Mutating a nanobody against a Sulfolobaceae ribonuclease

The target is a ribonuclease from Sulfolobaceae: MECKCLDSDILIDFLRGKEKAVKYIESVRGSSRIVTTVINVFELYYGALKYNKDVEKLDEFLQSVEILPFTVSEAKKAAEIEVDLENRGEVIGLKDVLISSIALNNNCTIVTGNVKHFERIQGVKVENWK

The starting nanobody, numbered sequentially along its chain, is: QVQLVESGGGLVQAGGSLRLSCVVSGSIPRGPLMGWYRQAPGKQRELVAAIIGGDTLYYVDSVKGRFTISKDNAKKTVYLQMNSLKPEDTADYFCNLWYLKYPELDVWGQGTQVTVSS

This is the structural model for those sequences.
């Protein structure tokens, strides 16, 4: 079963009931393992707290989502990614590097509207949901 | 053993109303995603309405303003109130319960037919 790792943007729009996010998840829910990362969980809580959104709703939703952790193994992978990017003169935000380390170690495709940021990371599979 | 039983379908004139019910039996993990789907003859099954994240509601554009999805947790029942029905709403309507975290828990009801006459 393929693994689809949902980035924060699709999760946010799904929780808002936006058609494209709902349709994407509908299209893969029967054929794919659907996950997110603890880094994305941080982003969701940060946004909810900063903009006074309903944190309890987010708490409940996240109980029903498979969340991939960031361990020593991911830290090593993230460091390899960062050094490779620096050697190529590329700049990618730290959160995207951390998300990519988790996705790579779990053989997941990252599902995001920000495809260009992840495509620069060697070995990362990326799919646009929009 | 989770089961979904739909009811409330039937024949109705255009402009009329129906309320579909979906009763959930059995024990389920918290946080189900629940929705109503429909399938007209020769068409693919389409999502009509869903309850997302406990209280977020989704509707396909063709039913917005006419259909309302709701739930009654005490009765373990999900409803679809269908108002201002049109002939193009004619289809088999199915209730579905599923999870992001538990893909093996993807449960469908047997369906209930809605026929809207002109």
């Amino acid at each position: 079963m393929e693994c689809k790792c949902l980035d924060s943007d699709i999760l946010i729009d799904f929780l808002r009931g936006k058609e494209k996010a709902v349709k994407y998840i509908e299209s893969v829910r029967g054929s794919s393992r659907i996950v997110t990362t603890v880094i994305n969980v941080f982003e969701l809580y940060y946004g909810a707290l900063k903009y006074n959104k309903d944190v309890e709703k987010l708490d409940e939703f996240l109980q029903s989502v498979e969340i991939l952790p960031f361990t020593v193994s991911e830290a090593k992978k993230a460091a390899e990614i960062e050094v490779d990017l620096e050697n190529r003169g590329e700049v990618i935000g730290l959160k995207d590097v951390l998300i990519s380390s988790i996705a790579l170690n779990n053989n997941c495709t990252i599902v995001t509207g920000n495809v260009k940021h992840f495509e620069r990371i060697q070995g990362v599979k990326v799919e646009n949901w929009k | 053993q989770v089961q979904l039983v739909e009811s409330g379908g039937g024949l109705v004139q255009a402009g009329g109303s129906l309320r579909l019910s979906c009763v959930v039996s059995g024990s389920i993990p918290r946080g189900p995603l629940m929705g109503w789907y429909r399938q007209a003859p020769g068409k693919q099954r389409e999502l009509v309405a869903a309850i997302i994240g406990g209280d977020t509601l989704y509707y396909v554009d063709s039913v917005k303003g006419r259909f309302t999805i709701s739930k009654d947790n005490a009765k373990k029942t999900v409803y679809l109130q269908m108002n201002s029905l049109k002939p193009e709403d004619t289809a088999d309507y199915f209730c579905n319960l599923w999870y992001l975290k538990y893909p093996e828990l993807d449960v469908w009801g047997q369906g209930t037919q809605v026929t809207v006459s002109s």

Every structure and effect on binding described here comes from computation rather than experiment.

Round 1. D106T replaces a CDR3 aspartate that forms a salt bridge with target Arg29. The mutant ranks lower than the starting design, which remains the reference, meaning the best design so far. Threonine only grazes Arg29, so the lost charge pairing is the likely cost.

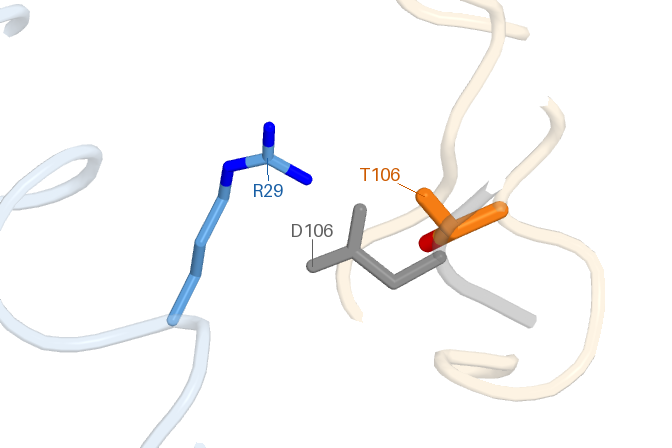
D106T beside target Arg29, with the old side chain gray, the new one orange and target residues blue. Only one of the repeated predictions is pictured each time, with dashes for its possible hydrogen bonds; the text goes by what most predictions agree on, which may be fewer bonds.

Round 2. G31P+W98Y changes a CDR1 glycine that brushes target Ser64 and a CDR3 tryptophan lying against target Ile25 and Arg29. The ranking hardly moves, and neither mutation is kept. Pro31 meets target Glu60, while Tyr98 retains Arg29 but loses Ile25. The two effects may offset each other.

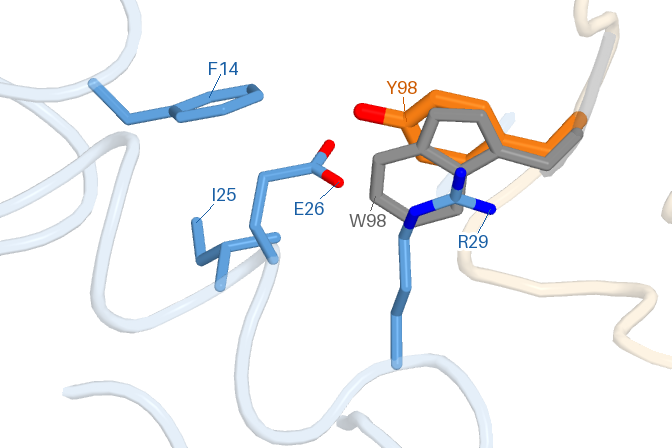
W98Y with target Phe14, Ile25, Glu26 and Arg29.

Round 3. N96D puts a charge on a CDR3 residue that hydrogen-bonds to target Arg29. It is computed to be unfavorable. Asp96 gains a salt bridge to Arg29, but binder Leu47 loses target Glu26. With binder Asp106 already serving that arginine, a second carboxylate may not repay the cost of shedding its water.

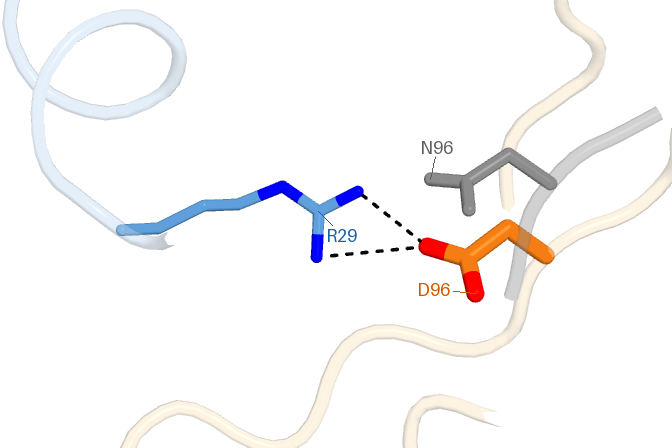
N96D beside target Arg29.

Round 4. L33Y+W98Q alters the CDR1 leucine touching target Phe14 and the tryptophan against target Ile25 and Arg29. The pair ranks lower. Tyr33 adds a hydrogen bond to target Glu26 and Gln98 one to Arg29, but the Ile25 contact disappears and binder Leu100 leaves target Ile34 and Phe61. The polar gains apparently cannot replace the hydrophobic packing.

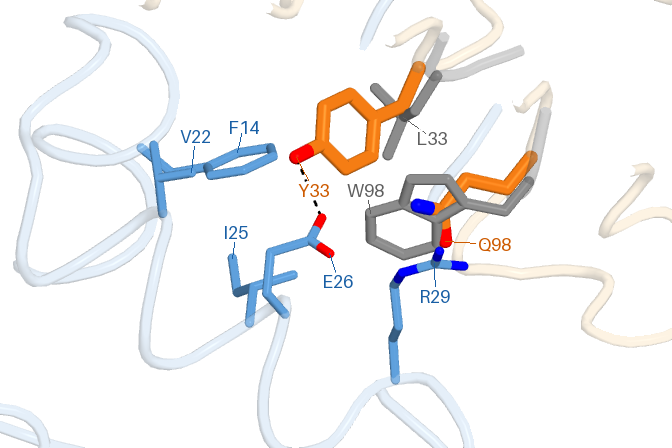
L33Y+W98Q with target Phe14, Ile25, Glu26 and Arg29.

Round 5. G53S+T56S changes CDR2, where Gly53 skims target Lys57 and Thr56 touches target Arg16 while hydrogen-bonding to Lys57 and the target Leu15 backbone. This design ranks higher and becomes the reference. Ser53 bonds to the Lys57 backbone and meets target Phe61, while Ser56 keeps both hydrogen bonds but releases Arg16. The added contacts plausibly help, though neither mutation is tested alone.

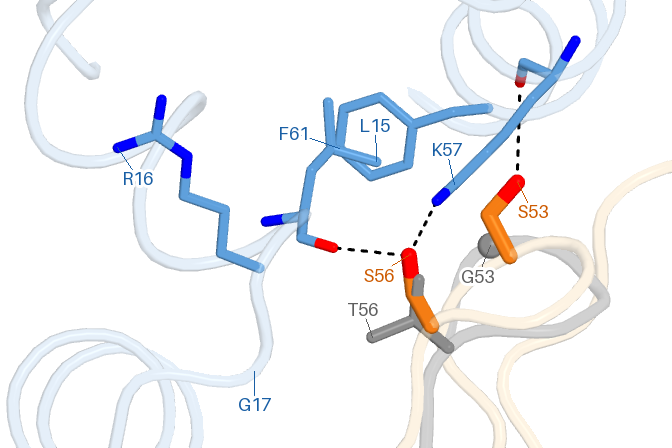
G53S+T56S with target Leu15, Arg16, Lys57 and Phe61.

Round 6. G31D+S56R replaces the glycine near target Glu60 and Ser64 and the serine bonded to target Leu15 and Lys57. The result ranks lower. Arg56 rests on Leu15 without either hydrogen bond, and Asp31 only brushes Glu60. Each mutation brings like charges near one another, so either could be responsible.

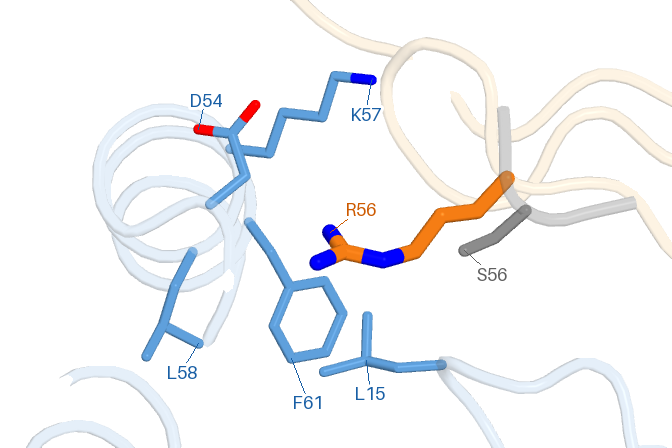
S56R with target Leu15, Asp54 and Lys57.

Round 7. S53G+K101L removes the serine contacting target Lys57 and Phe61, along with a CDR3 lysine lying along target Ser64, Val65 and Glu66. This is computed to be strongly unfavorable. Gly53 loses both contacts, and Leu101 keeps its backbone bond to Ser64 but loses Val65. Loosening two loops at once may explain the size of the drop.

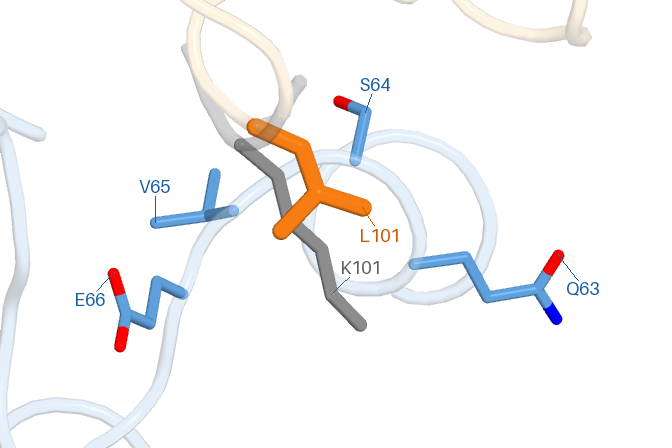
K101L with target Ser64, Val65 and Glu66.

Round 8. S53T+L100N changes the same serine and a CDR3 leucine that nestles against target Ile34, Phe61 and Val65. The design ranks about level, so the reference stands. Both positions lose their old contacts, but Asn100 bonds to the Ile34 backbone and binder Tyr99 to that of target Gln63, perhaps in compensation.

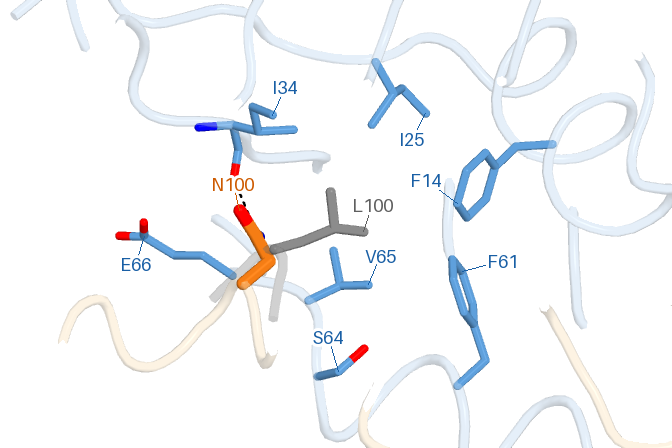
L100N with target Ile34, Phe61, Ser64 and Val65.

Round 9. R30H+L33D changes two CDR1 residues, an arginine hydrogen-bonded to target Gln63 and the leucine on target Phe14. It ranks far lower. His30 touches target Glu60 and Gln63 without that bond, and Asp33 scarcely reaches Phe14. A carboxylate is probably a poor partner for this hydrophobic ring, although His30 may share the blame.

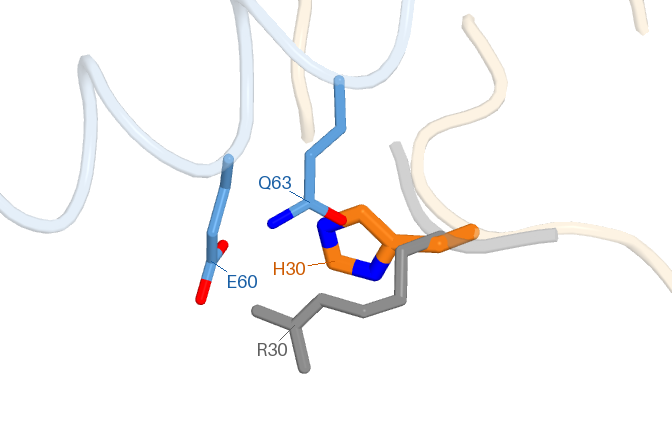
R30H with target Glu60 and Gln63.

Round 10. D55E+Y58V alters a CDR2 aspartate salt-bridged to target Lys57 and a tyrosine against target Glu19 and Val22. The computed effect is strongly unfavorable. Glu55 finds no lasting partner, and Val58 trades Glu19 for target Gly17. The salt bridge seems to depend on side-chain length as well as charge, but losing the ring may also matter.

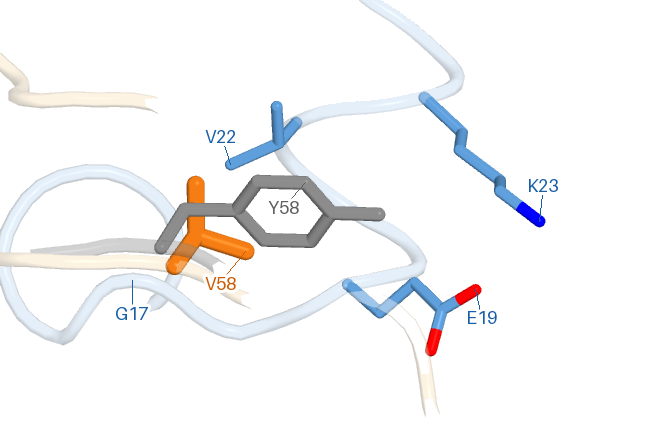
Y58V with target Gly17, Glu19 and Val22.

Round 11. W98Y, now alone, replaces the tryptophan against target Ile25 and Arg29. It ranks higher and joins the reference. Tyr98 keeps only Arg29, while binder Leu100 gains a backbone hydrogen bond to target Ser64 and loses target Phe61. The smaller ring may let CDR3 settle differently, a benefit perhaps masked in round 2 by Pro31 or the earlier CDR2.

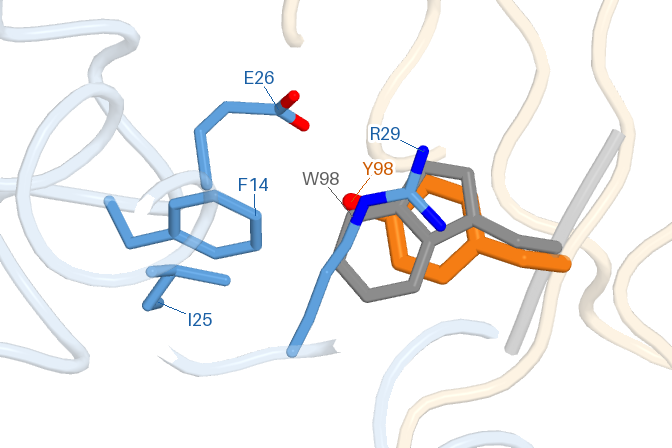
W98Y with target Phe14, Ile25, Glu26 and Arg29.

Round 12. L33I swaps the leucine on target Phe14 for its isomer. The ranking is essentially unchanged, and leucine stays. Isoleucine touches the same ring, presumably offering a similar hydrophobic surface.

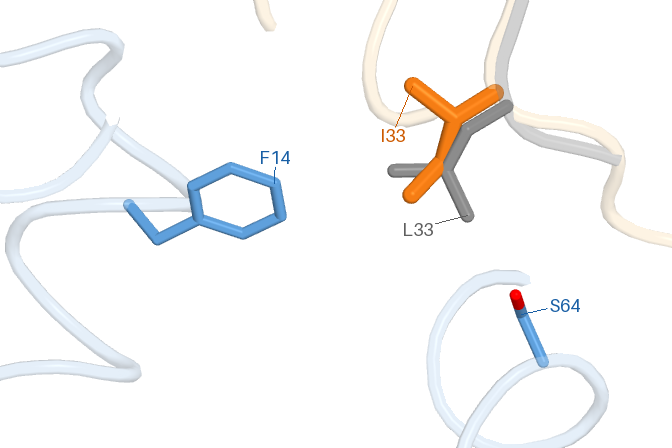
L33I with target Phe14 and Ser64.

Round 13. L33I+L105S repeats that swap beside target Phe14 and replaces a CDR3 leucine with no persistent target contact. Together they are computed to be favorable, giving a new reference. Ile33 keeps Phe14, and Ser105 stays off the target. Elsewhere, binder Arg30, Gly31 and Leu100 gain contacts with target Glu60, Ser64 and Phe61, respectively, while binder Asn96 loses its bond to target Arg29 and Leu100 leaves target Ile34. Since L33I alone is neutral, L105S probably helps indirectly, by itself or with Ile33.

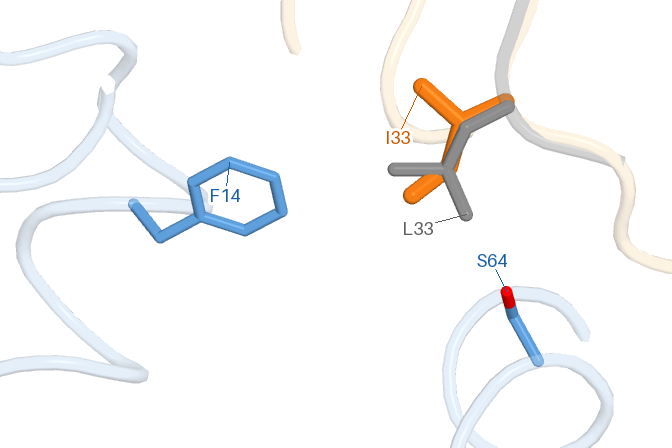
L33I near target Phe14 and Ser64.

Round 14. S56W enlarges the serine hydrogen-bonded to target Leu15 and Lys57. It ranks about the same and is not kept. Trp56 lies against target Leu15, Lys57 and Leu58, so broader packing may make up for the lost bonds.

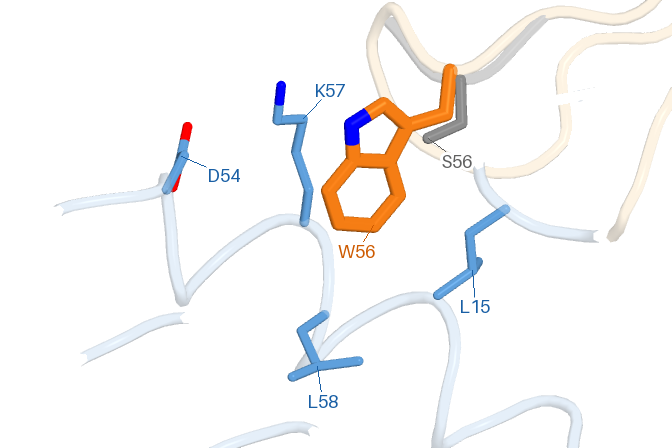
S56W with target Leu15, Lys57 and Leu58.

Round 15. G31D replaces the glycine whose backbone now bonds to target Ser64. The mutant ranks lower. That bond disappears and Asp31 sits close to target Glu60, suggesting that charge repulsion disturbs the loop.

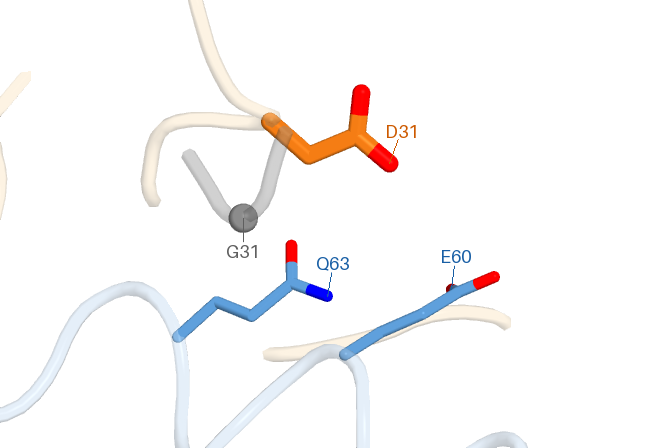
G31D with target Glu60 and Gln63.

Round 16. Y98H+Y99W exchanges the CDR3 tyrosines that touch target Arg29 and Ser64, respectively. The computed effect is neutral, and both tyrosines stay. His98 holds Arg29, Trp99 makes only glancing contact, and binder Leu100 gains target Ile25. Another compact ring seems acceptable at position 98.

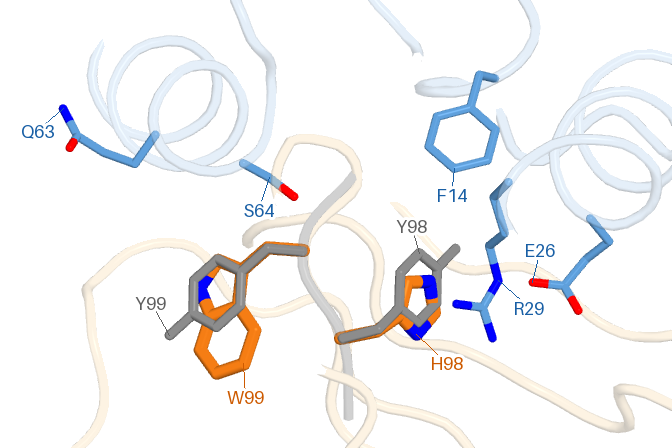
Y98H+Y99W with target Arg29, Gln63 and Ser64.

Round 17. Y98V+Y99F replaces the same tyrosines against target Arg29 and Ser64. This pair ranks lower. Both contacts survive, so they do not explain the drop. The cause may be indirect, since binder Gly31 loses its bond to Ser64 and binder Leu100 leaves target Phe61.

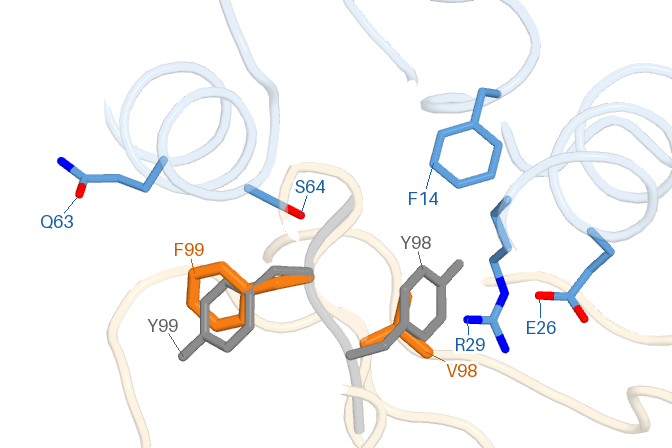
Y98V+Y99F with target Arg29, Gln63 and Ser64.

Round 18. I33L+Y98W restores the starting residues at the positions touching target Phe14 and Arg29. The design ranks far lower and is discarded. Trp98 spreads across target Phe14, Ile25 and Arg29, while Leu33 loses its hold on the target. In this background, the larger ring may crowd its neighbor away from Phe14.

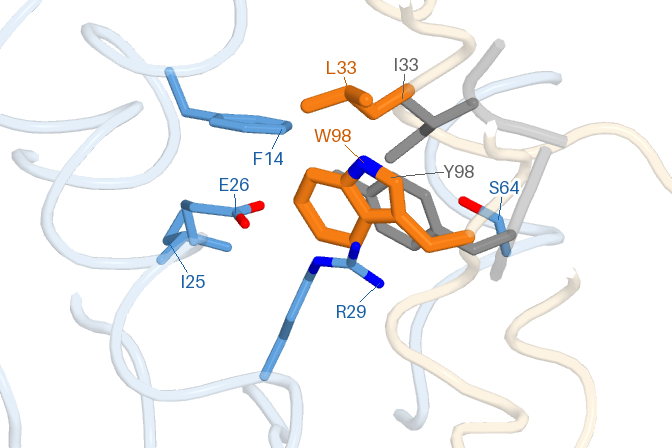
I33L+Y98W with target Phe14, Ile25 and Arg29.

The best design is the reference from round 13, carrying L33I+G53S+T56S+W98Y+L105S. It ranks far higher than the start, and its interface is predicted with confidence.

Its sequence is: QVQLVESGGGLVQAGGSLRLSCVVSGSIPRGPIMGWYRQAPGKQRELVAAIISGDSLYYVDSVKGRFTISKDNAKKTVYLQMNSLKPEDTADYFCNLYYLKYPESDVWGQGTQVTVSS

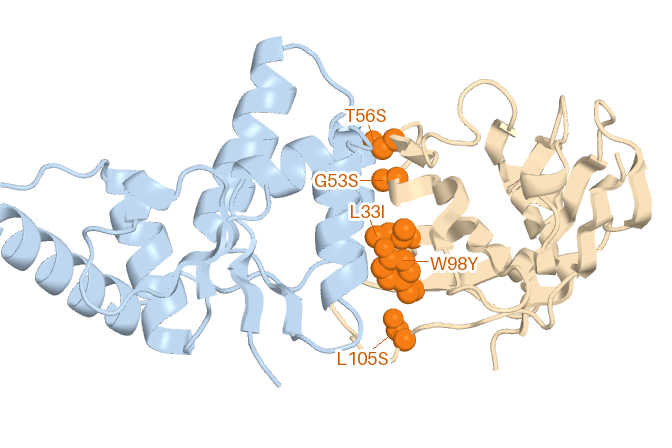
The final complex, with the target pale blue, the binder pale orange and side chains that differ from the start as orange spheres.

The predictions favor a binder that meets target Arg29 with an aspartate at 106, a hydrogen bond from framework Tyr37 and a modest aromatic ring such as tyrosine at 98. Target Lys57 is best served by the binder's Asp55, with small hydrogen-bonding serines at 53 and 56, although tryptophan is tolerated at 56. Target Phe14 suits an aliphatic residue at 33. The backbones of binder Gly31, Leu100 and Lys101 hold target Ser64, and serine at 105, alongside Ile33, appears to help from outside the interface.

The predictions disfavor an aspartate at binder position 31 or 96, and losing the one at 106. On the weaker evidence of paired mutations, they also argue against Asp33, Arg56, lengthening Asp55, shrinking Tyr58 and replacing Lys101 with leucine.